The surface of the BrnT family toxin that this nanobody covers joins two regions: helices and a connecting loop near the N-terminus, and a largely hydrophobic patch on neighbouring strands.

Target sequence: MFEWDEEKNRSNIRKHGVGFQTAIRIFEGAVLSWVDERAAYGETRYHSIGQIEGIVFLAVIHTDRAGRTRIISARPANRRERKRYDEEIRKRTEP

Starting nanobody: EVQLVESGGGLVQAGGSLRLSCVASGIGANTDAMAWYRQPPGNERDWVATIFATIIHYADSVKGRFTVSRDNAKNTLYLQMNSLEPEDTATYYCWDILSGIWGQGTLVTVSS

Predicted complex (target, then binder):
């Protein structure tokens, strides 16, 4: 289950053009995830790269608490992130 | 590189309509993930609407009055603005979310 702060969602839309309700759709497909080494106090944060409808790449920062996924921020994936996603996901799907 | 050119702005009476266009060109240009923003005179740039693939979201202030559409064959994003109010006066920008490129903007002035 997903959750977020609505004020952060509005700020994210203003800054990046993407809402969290859209961003969580990356988890419907293949996602490349890793731990954010600069995590805030008291929680582990994750970076996840995934696609919306197989076309648009997003980078999502999130935490997990008590089985819920809390969305912190979302933005377009940069060129390096998209390349890394393609390489890693291709390895998983090669015959 | 992606280039965005907005057009269709102008002077319109309150209650009127305008249709803005944003043509995307250059290598890698498409209309898969784009947004409309506006900047009222003397104010911050404000989000209007976003389109991600088939998903469209609108700011509350424009819901029911503005409609986003696109023509993929022409790499063009449209903003149909109906029931315009003086508060809609702004420079309207399109933004390619994936490349981070902004257009130069098109001015919309709504007179009472």
């Amino acid at each position: 289950m997903f959750e977020w702060d609505e004020e952060k969602n509005r700020s994210n839309i203003r800054k990046h053009g993407v809402g969290f309700q859209t961003a969580i759709r990356i988890f419907e497909g293949a996602v490349l995830s890793w731990v954010d080494e600069r995590a805030a106090y008291g929680e582990t944060r994750y970076h996840s790269i995934g696609q919306i409808e197989g076309i648009v790449f997003l980078a999502v920062i999130h935490t997990d608490r008590a089985g819920r996924t809390r969305i912190i921020s979302a933005r377009p994936a940069n060129r390096r992130e998209r390349k890394r996603y393609d390489e890693e996901i291709r390895k998983r799907t090669e015959p | 590189e992606v280039q965005l050119v907005e057009s269709g702005g102008g002077l319109v009476q309150a209650g009127g309509s305008l249709r803005l266009s944003c043509v995307a060109s250059g290598i890698g240009a498409n209309t898969d993930a784009m947004a409309w923003y506006r900047q009222p005179p003397g104010n911050e740039r404000d989000w209007v609407a976003t389109i991600f693939a088939t998903i469209i979201h609108y700011a509350d202030s424009v819901k029911g009055r503005f409609t986003v559409s696109r023509d993929n064959a022409k790499n063009t994003l449209y903003l149909q603005m109906n029931s315009l109010e003086p508060e809609d006066t702004a420079t309207y920008y399109c933004w390619d979310i994936l490349s981070g490129i902004w257009g130069q903007g098109t001015l919309v002035t709504v007179s009472s």

All structures and binding effects described here come from computational prediction, not from experiment. Residues are numbered sequentially along each chain rather than by an antibody scheme. Each variant is built on the running best, initially the starting nanobody, and its changes are carried forward only if it improves on that design.

## Variant 1: A33S

For A33S, the predicted outcome is a loss of affinity. Ala33 in CDR1 rests against target Val56. The variant cannot be placed reliably, but a hydroxyl may be unwelcome beside this nonpolar side chain.

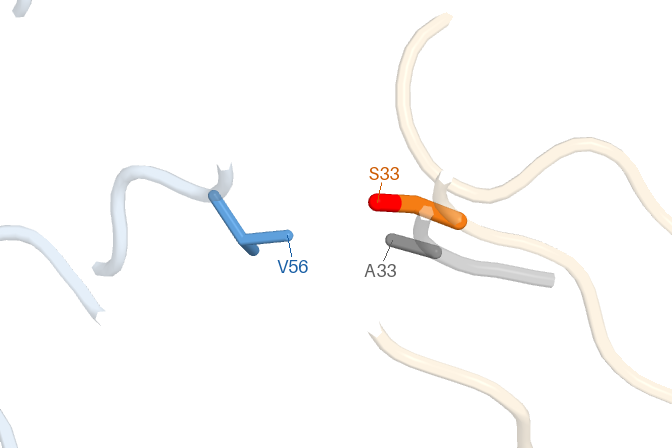
A33S beside target Val56, with the old side chain in gray, the new in orange and the target in blue. Only one of the repeated predictions is pictured each time, with dashes for its possible hydrogen bonds; only those that persist from model to model count as bonds in the text.

## Variant 2: F52G, A53I, T54A, L98N

Together, F52G, A53I, T54A and L98N push predicted binding downward. In CDR2, Phe52 covers target Gly17, Val18, Thr22 and Val56, while Ala53 touches target Glu53 and Thr54 hydrogen-bonds to it. Leu98 in CDR3 only grazes the surface. Losing the ring and the hydroxyl could both matter, although no dependable model of the new complex emerges.

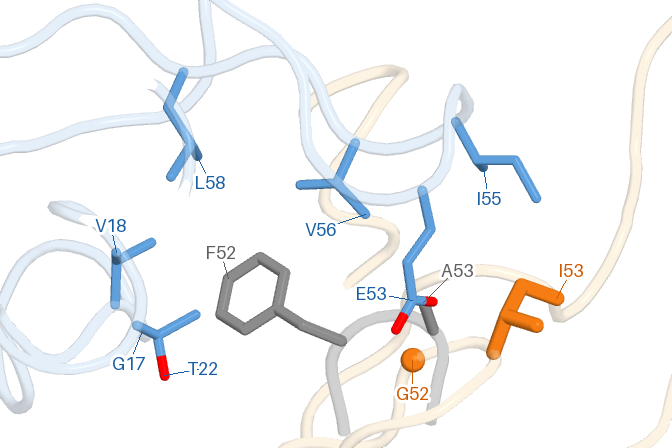
F52G and A53I near target Val18, Thr22, Glu53 and Val56.

## Variant 3: T50L, F52Q, I55D, I97W

Introduced into this binder, T50L, F52Q, I55D and I97W are a predicted setback. Binder Thr50 loses the hydroxyl that bonds to the backbone of target Gly17, and binder Ile97, against target Pro76, becomes much bulkier. Polar residues replace binder Phe52 and Ile55, the latter lying against target Arg25. The new arrangement is uncertain, and no single change can be blamed.

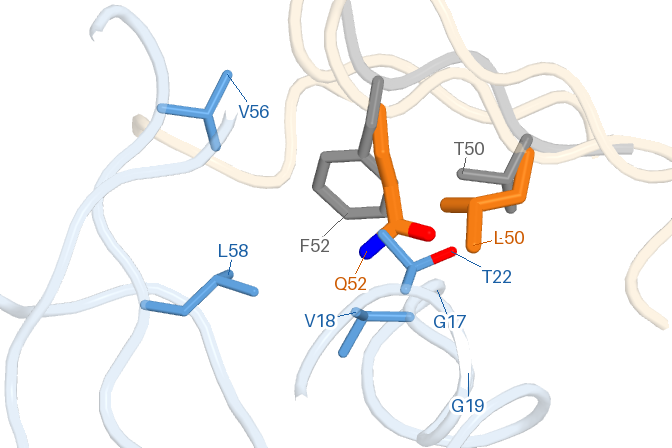
F52Q and T50L, superimposed on the earlier pose, near target Gly17, Val18 and Thr22.

## Variant 4: F52G

Against the target, the F52G form is predicted to perform worse than the running best. Its placement is unresolved, but this lone change suggests that the binder needs a side chain between the target's loop and Val56. Glycine may also loosen CDR2.

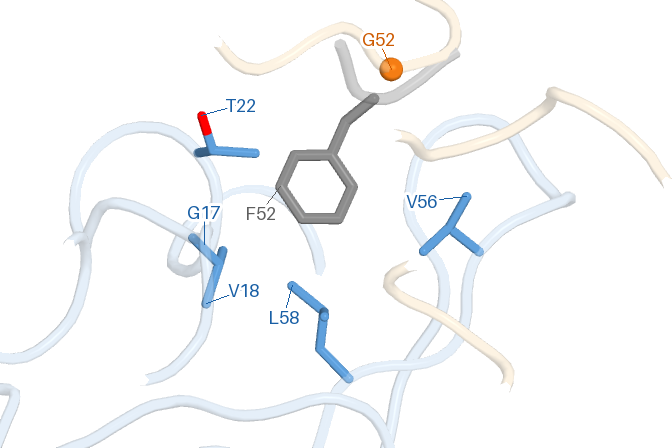
F52G, superimposed on the earlier pose, near target Val18, Thr22 and Val56.

## Variant 5: I55L, H57F, L98F

Carrying I55L, H57F and L98F, the binder is expected to attach less firmly. Phenylalanine cannot reproduce the hydrogen bond from binder His57 to target Thr22. Without a trustworthy structure, however, altered packing on target Arg25 or added bulk in CDR3 could equally be responsible.

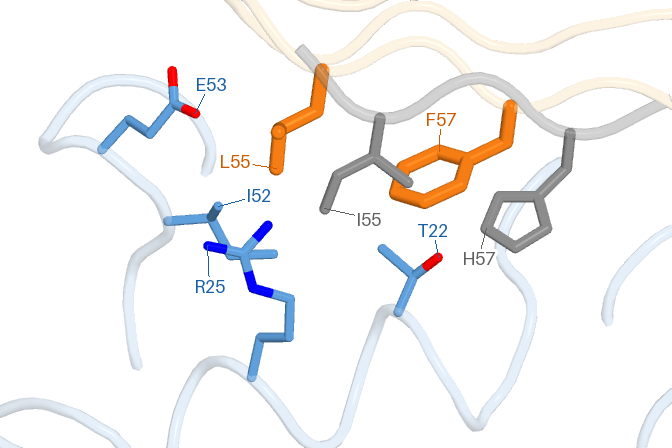
I55L and H57F near target Thr22 and Arg25.

## Variant 6: A53V

Introducing A53V is predicted to raise binding. Alanine here reaches only target Glu53, whereas valine also meets target Ile55 and Val56, probably burying more of the hydrophobic strand surface. Elsewhere, CDR3 gains packing on target Gly17 and Pro76, although binder Tyr37 loses its hydrogen bond to that glycine. This variant becomes the running best.

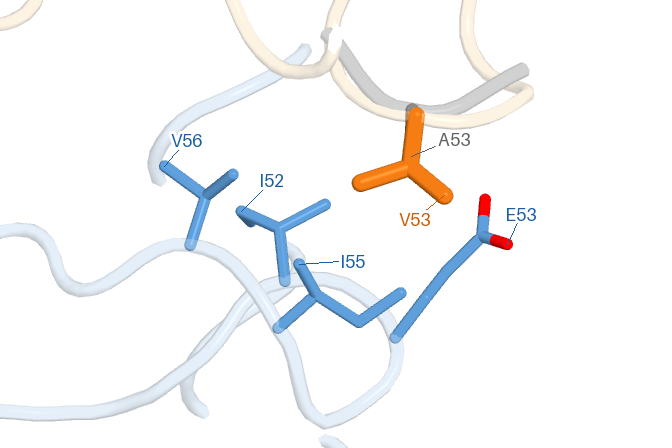
A53V beside target Glu53, Ile55 and Val56.

## Variant 7: T31L, D32N, T54S, I55L

For T31L, D32N, T54S and I55L, the computed outcome is a gain of affinity. Binder Leu55 keeps the contact with target Arg25 and adds target Ile52. Binder Ser54 retains a hydrogen bond to target Glu53 and trades packing there for a backbone hydrogen bond. The CDR1 changes leave their own contacts unaltered, which points to CDR2 without isolating a cause. All four are carried forward.

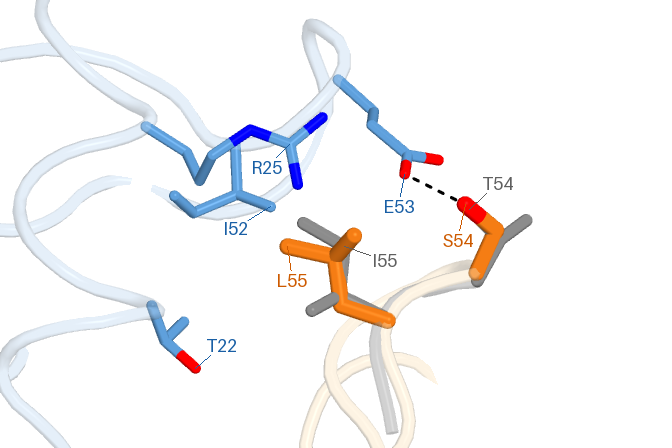
I55L and T54S near target Arg25, Ile52 and Glu53.

## Variant 8: F52S

F52S pushes predicted binding sharply downward. Serine is small and polar, so it presumably cannot replace the ring's packing on target Val18 and Val56. The variant finds no well-defined position on the target.

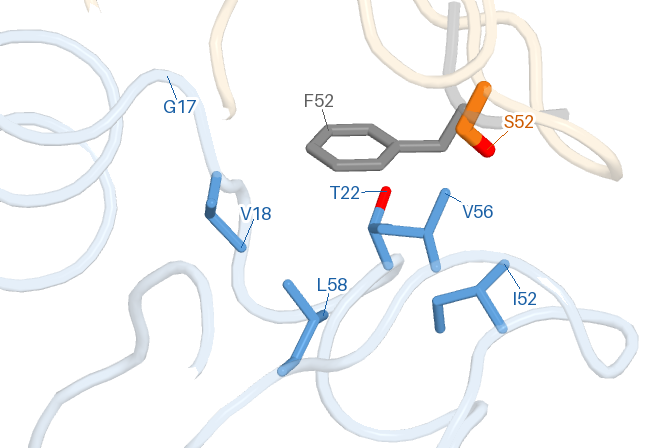
F52S, superimposed on the earlier pose, near target Val18, Thr22 and Val56.

## Variant 9: F52I

Introduced into this binder, F52I is a large predicted improvement. Isoleucine keeps target Thr22 and Val56, gives up target Gly17 and Val18, and reaches target Ile52. Binder Thr50 also regains its bond to the backbone of target Gly17. A compact, branched hydrophobe seems to fit this site better than a flat ring, and the change is kept.

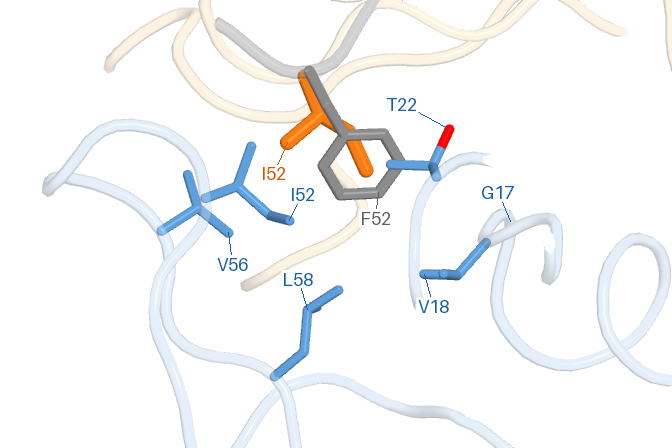
F52I among target Thr22, Ile52 and Val56.

## Variant 10: N32D

The N32D form is predicted to perform on a par with the running best. Both side chains lie against target Ile55, suggesting that this contact is indifferent to charge. The binder keeps Asn32.

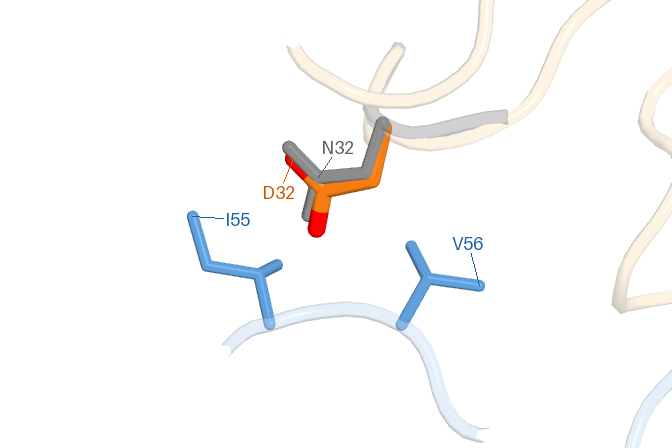
N32D beside target Ile55 and Val56.

## Variant 11: A33I, L55S, W95Q, I97L

Carrying A33I, L55S, W95Q and I97L, the binder is expected to attach far less firmly. Polar residues replace binder Leu55, on target Arg25 and Ile52, and binder Trp95, on target His16 and Gly17. Lost hydrophobic packing is a plausible cause, but with no reliable structure, a poor fit of the other changes near target Val56 and Gly17 remains possible.

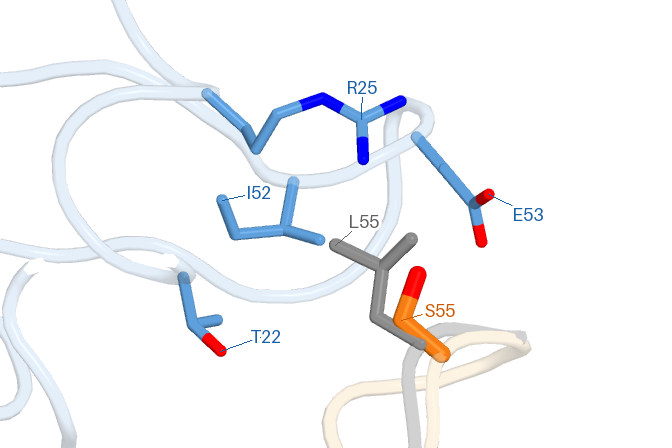
L55S, superimposed on the earlier pose, near target Arg25 and Ile52.

## Variant 12: H57E, S99N, G100K

Introducing H57E, S99N and G100K raises modelled binding. Binder Glu57 gives up histidine's packing on target Gln21 and Thr22, preserves the hydrogen bond to the latter and adds one to the backbone of target Gly19. Binder Tyr37, Ile52 and Leu55 gain contacts with target Arg14, Val18 and Thr22, respectively. Neither CDR3 change touches the target consistently, though either could act indirectly. All three enter the running best.

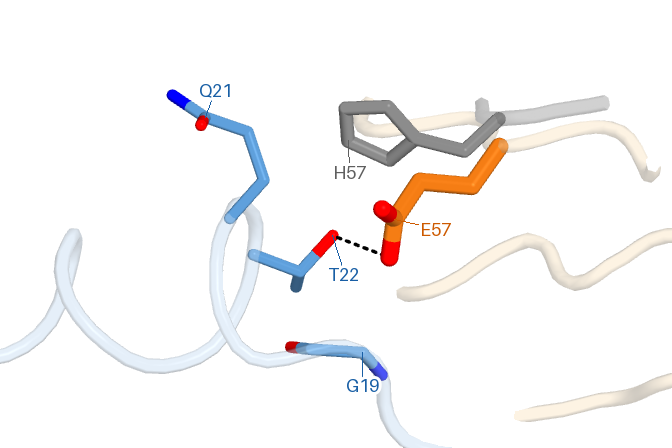
H57E near target Gly19, Gln21 and Thr22.

## Variant 13: L55I

For L55I, the prediction is essentially unchanged affinity. Isoleucine preserves the packing on target Thr22, Arg25 and Ile52 and adds target Glu53, while binder Val53 loses touch with target Ile52. Either isomer appears adequate, and leucine stays.

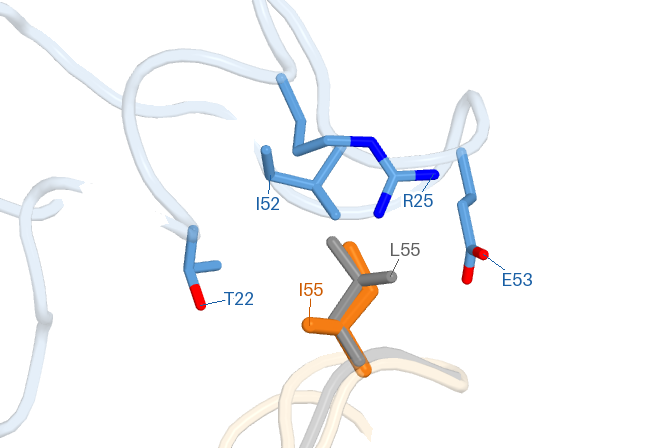
L55I among target Thr22, Arg25, Ile52 and Glu53.

## Variant 14: S54L, E57Q, I97V, L98A

Together, S54L, E57Q, I97V and L98A drive predicted binding steeply downward. Binder Leu54 forfeits the hydrogen bonds to target Glu53, and binder Gln57 those to target Gly19 and Thr22. In CDR3, the shorter Val97 loses target Gly17, while Ala98 leaves target Val56 and only brushes Pro76. The penalty may reflect several parts of the interface weakening at once.

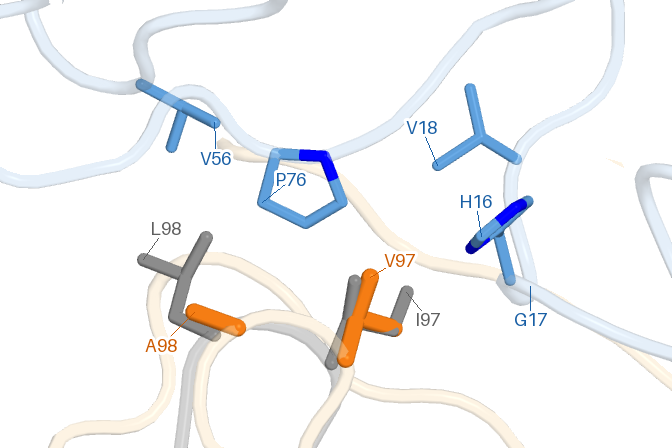
I97V and L98A near target Gly17, Val56 and Pro76.

## Variant 15: E57T

In this binder, E57T is predicted to be a neutral change. Threonine scarcely reaches target Thr22 and makes neither of glutamate's hydrogen bonds. Those bonds therefore seem dispensable, which weakens them as an explanation for variant 12. The binder retains Glu57.

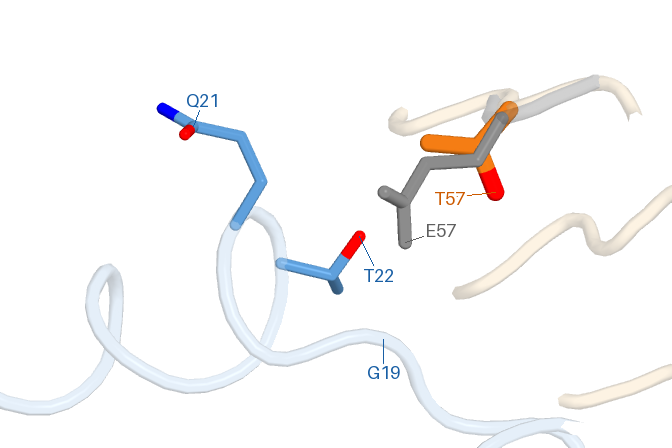
E57T near target Gly19, Gln21 and Thr22.

## Variant 16: L31T

The L31T form is computed to bind about as well as the running best. Neither residue at this CDR1 position engages the target steadily, which probably explains the tolerance. Leucine remains.

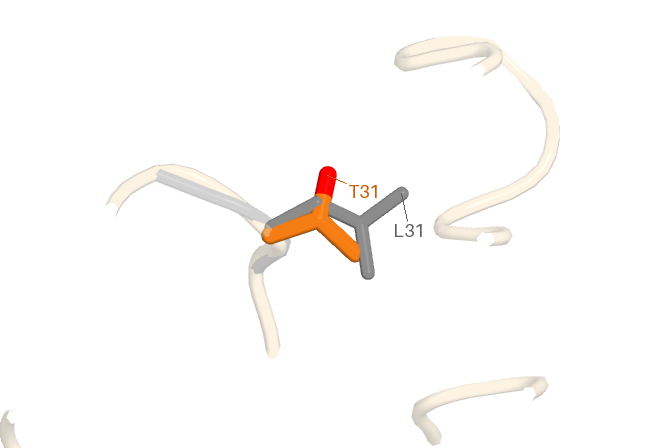
L31T, with no target residue close enough to be drawn.

## Variant 17: T50F, I52L, L55F

Carrying T50F, I52L and L55F, the binder is expected to attach less firmly. Binder Phe50 spreads over target Gly17, Val18, Gly19 and Thr22, but the glycine at 17 loses its backbone hydrogen bonds from binder Thr50 and Tyr37. Binder Leu52 no longer reaches target Ile52, while binder Phe55 keeps leucine's contacts and adds target Glu53. The added packing apparently fails to offset what is lost.

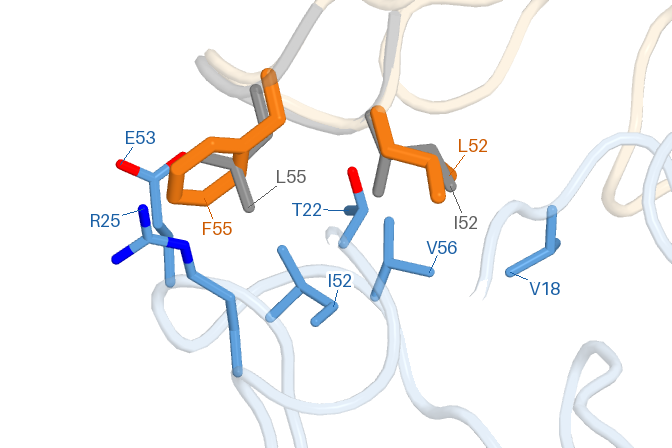
I52L and L55F near target Thr22, Arg25, Ile52 and Val56.

## Variant 18: I52N, S54Y, L55N, I97P

Introducing I52N, S54Y, L55N and I97P greatly lowers predicted binding. The asparagines put polar groups where the binder meets target Ile52, tyrosine replaces the small hydrogen-bonding partner of target Glu53, and proline may distort CDR3. These remain conjectures, as the complex cannot be modelled with confidence.

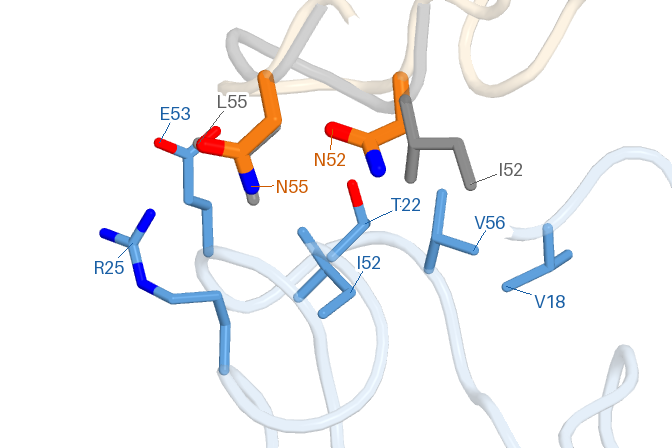
I52N and L55N, superimposed on the earlier pose, near target Arg25, Ile52 and Val56.

## Variant 19: L55F

For L55F alone, the predicted outcome is no appreciable change in affinity. The ring maintains contact with target Thr22, Arg25 and Ile52 and extends to Glu53. This tolerance suggests that T50F, I52L or their combination underlies the loss in variant 17. The binder keeps Leu55.

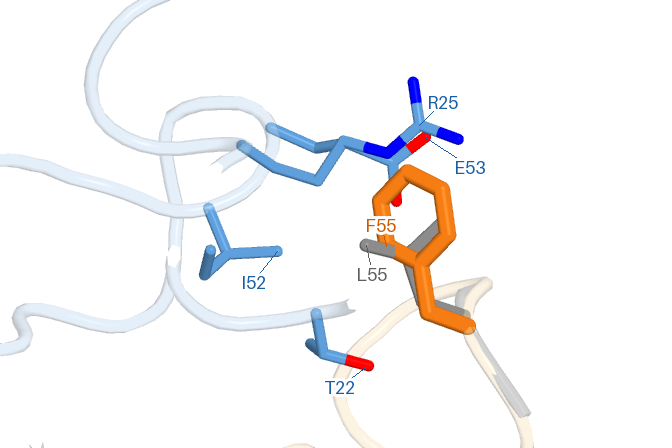
L55F among target Thr22, Arg25, Ile52 and Glu53.

## The resulting design

The overall best is variant 12, which is predicted to bind far better than the starting nanobody. It carries T31L, D32N, F52I, A53V, T54S, I55L, H57E, S99N and G100K.

Final sequence: EVQLVESGGGLVQAGGSLRLSCVASGIGANLNAMAWYRQPPGNERDWVATIIVSLIEYADSVKGRFTVSRDNAKNTLYLQMNSLEPEDTATYYCWDILNKIWGQGTLVTVSS

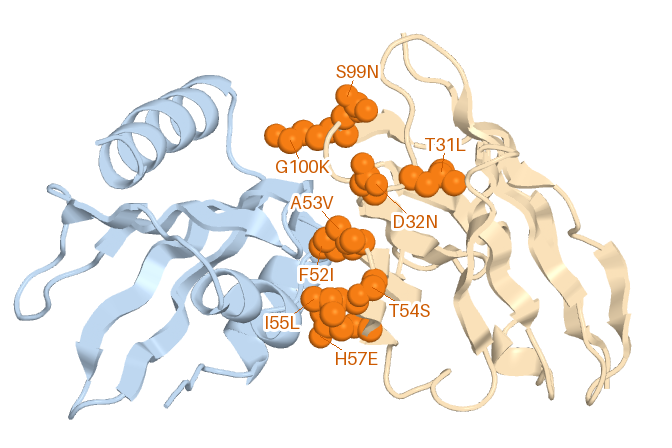
The final complex, with the target in pale blue, the binder in pale orange and side chains that differ from the start as orange spheres.

The predictions favor a hydrophobic CDR2 against target Ile52, Ile55 and Val56. The clearest preferences, each supported by a single change, are for isoleucine at binder position 52 and valine at 53. Binder position 55 accepts leucine, isoleucine or phenylalanine, and alanine is preferred to serine at 33.

Around this core, the favored design hydrogen-bonds to the target backbone through Tyr37 and Thr50 and to target Glu53 through Ser54. Its framework Asp46 forms a salt bridge with target Arg14, and its Trp47 rests on target Ile13. In CDR3, Trp95, Ile97 and Leu98 together cover target His16, Gly17, Val56 and Pro76. Support for these surrounding residues comes only from modelled contacts or combined changes, while binder positions 31, 32 and 57 each tolerate the single change tried.

The predictions argue most directly against glycine or serine at binder position 52. More tentatively, they disfavor polar residues at 55, bulky replacements for the small hydroxyl side chains at 50 and 54, and trimming the hydrophobic side chains of CDR3.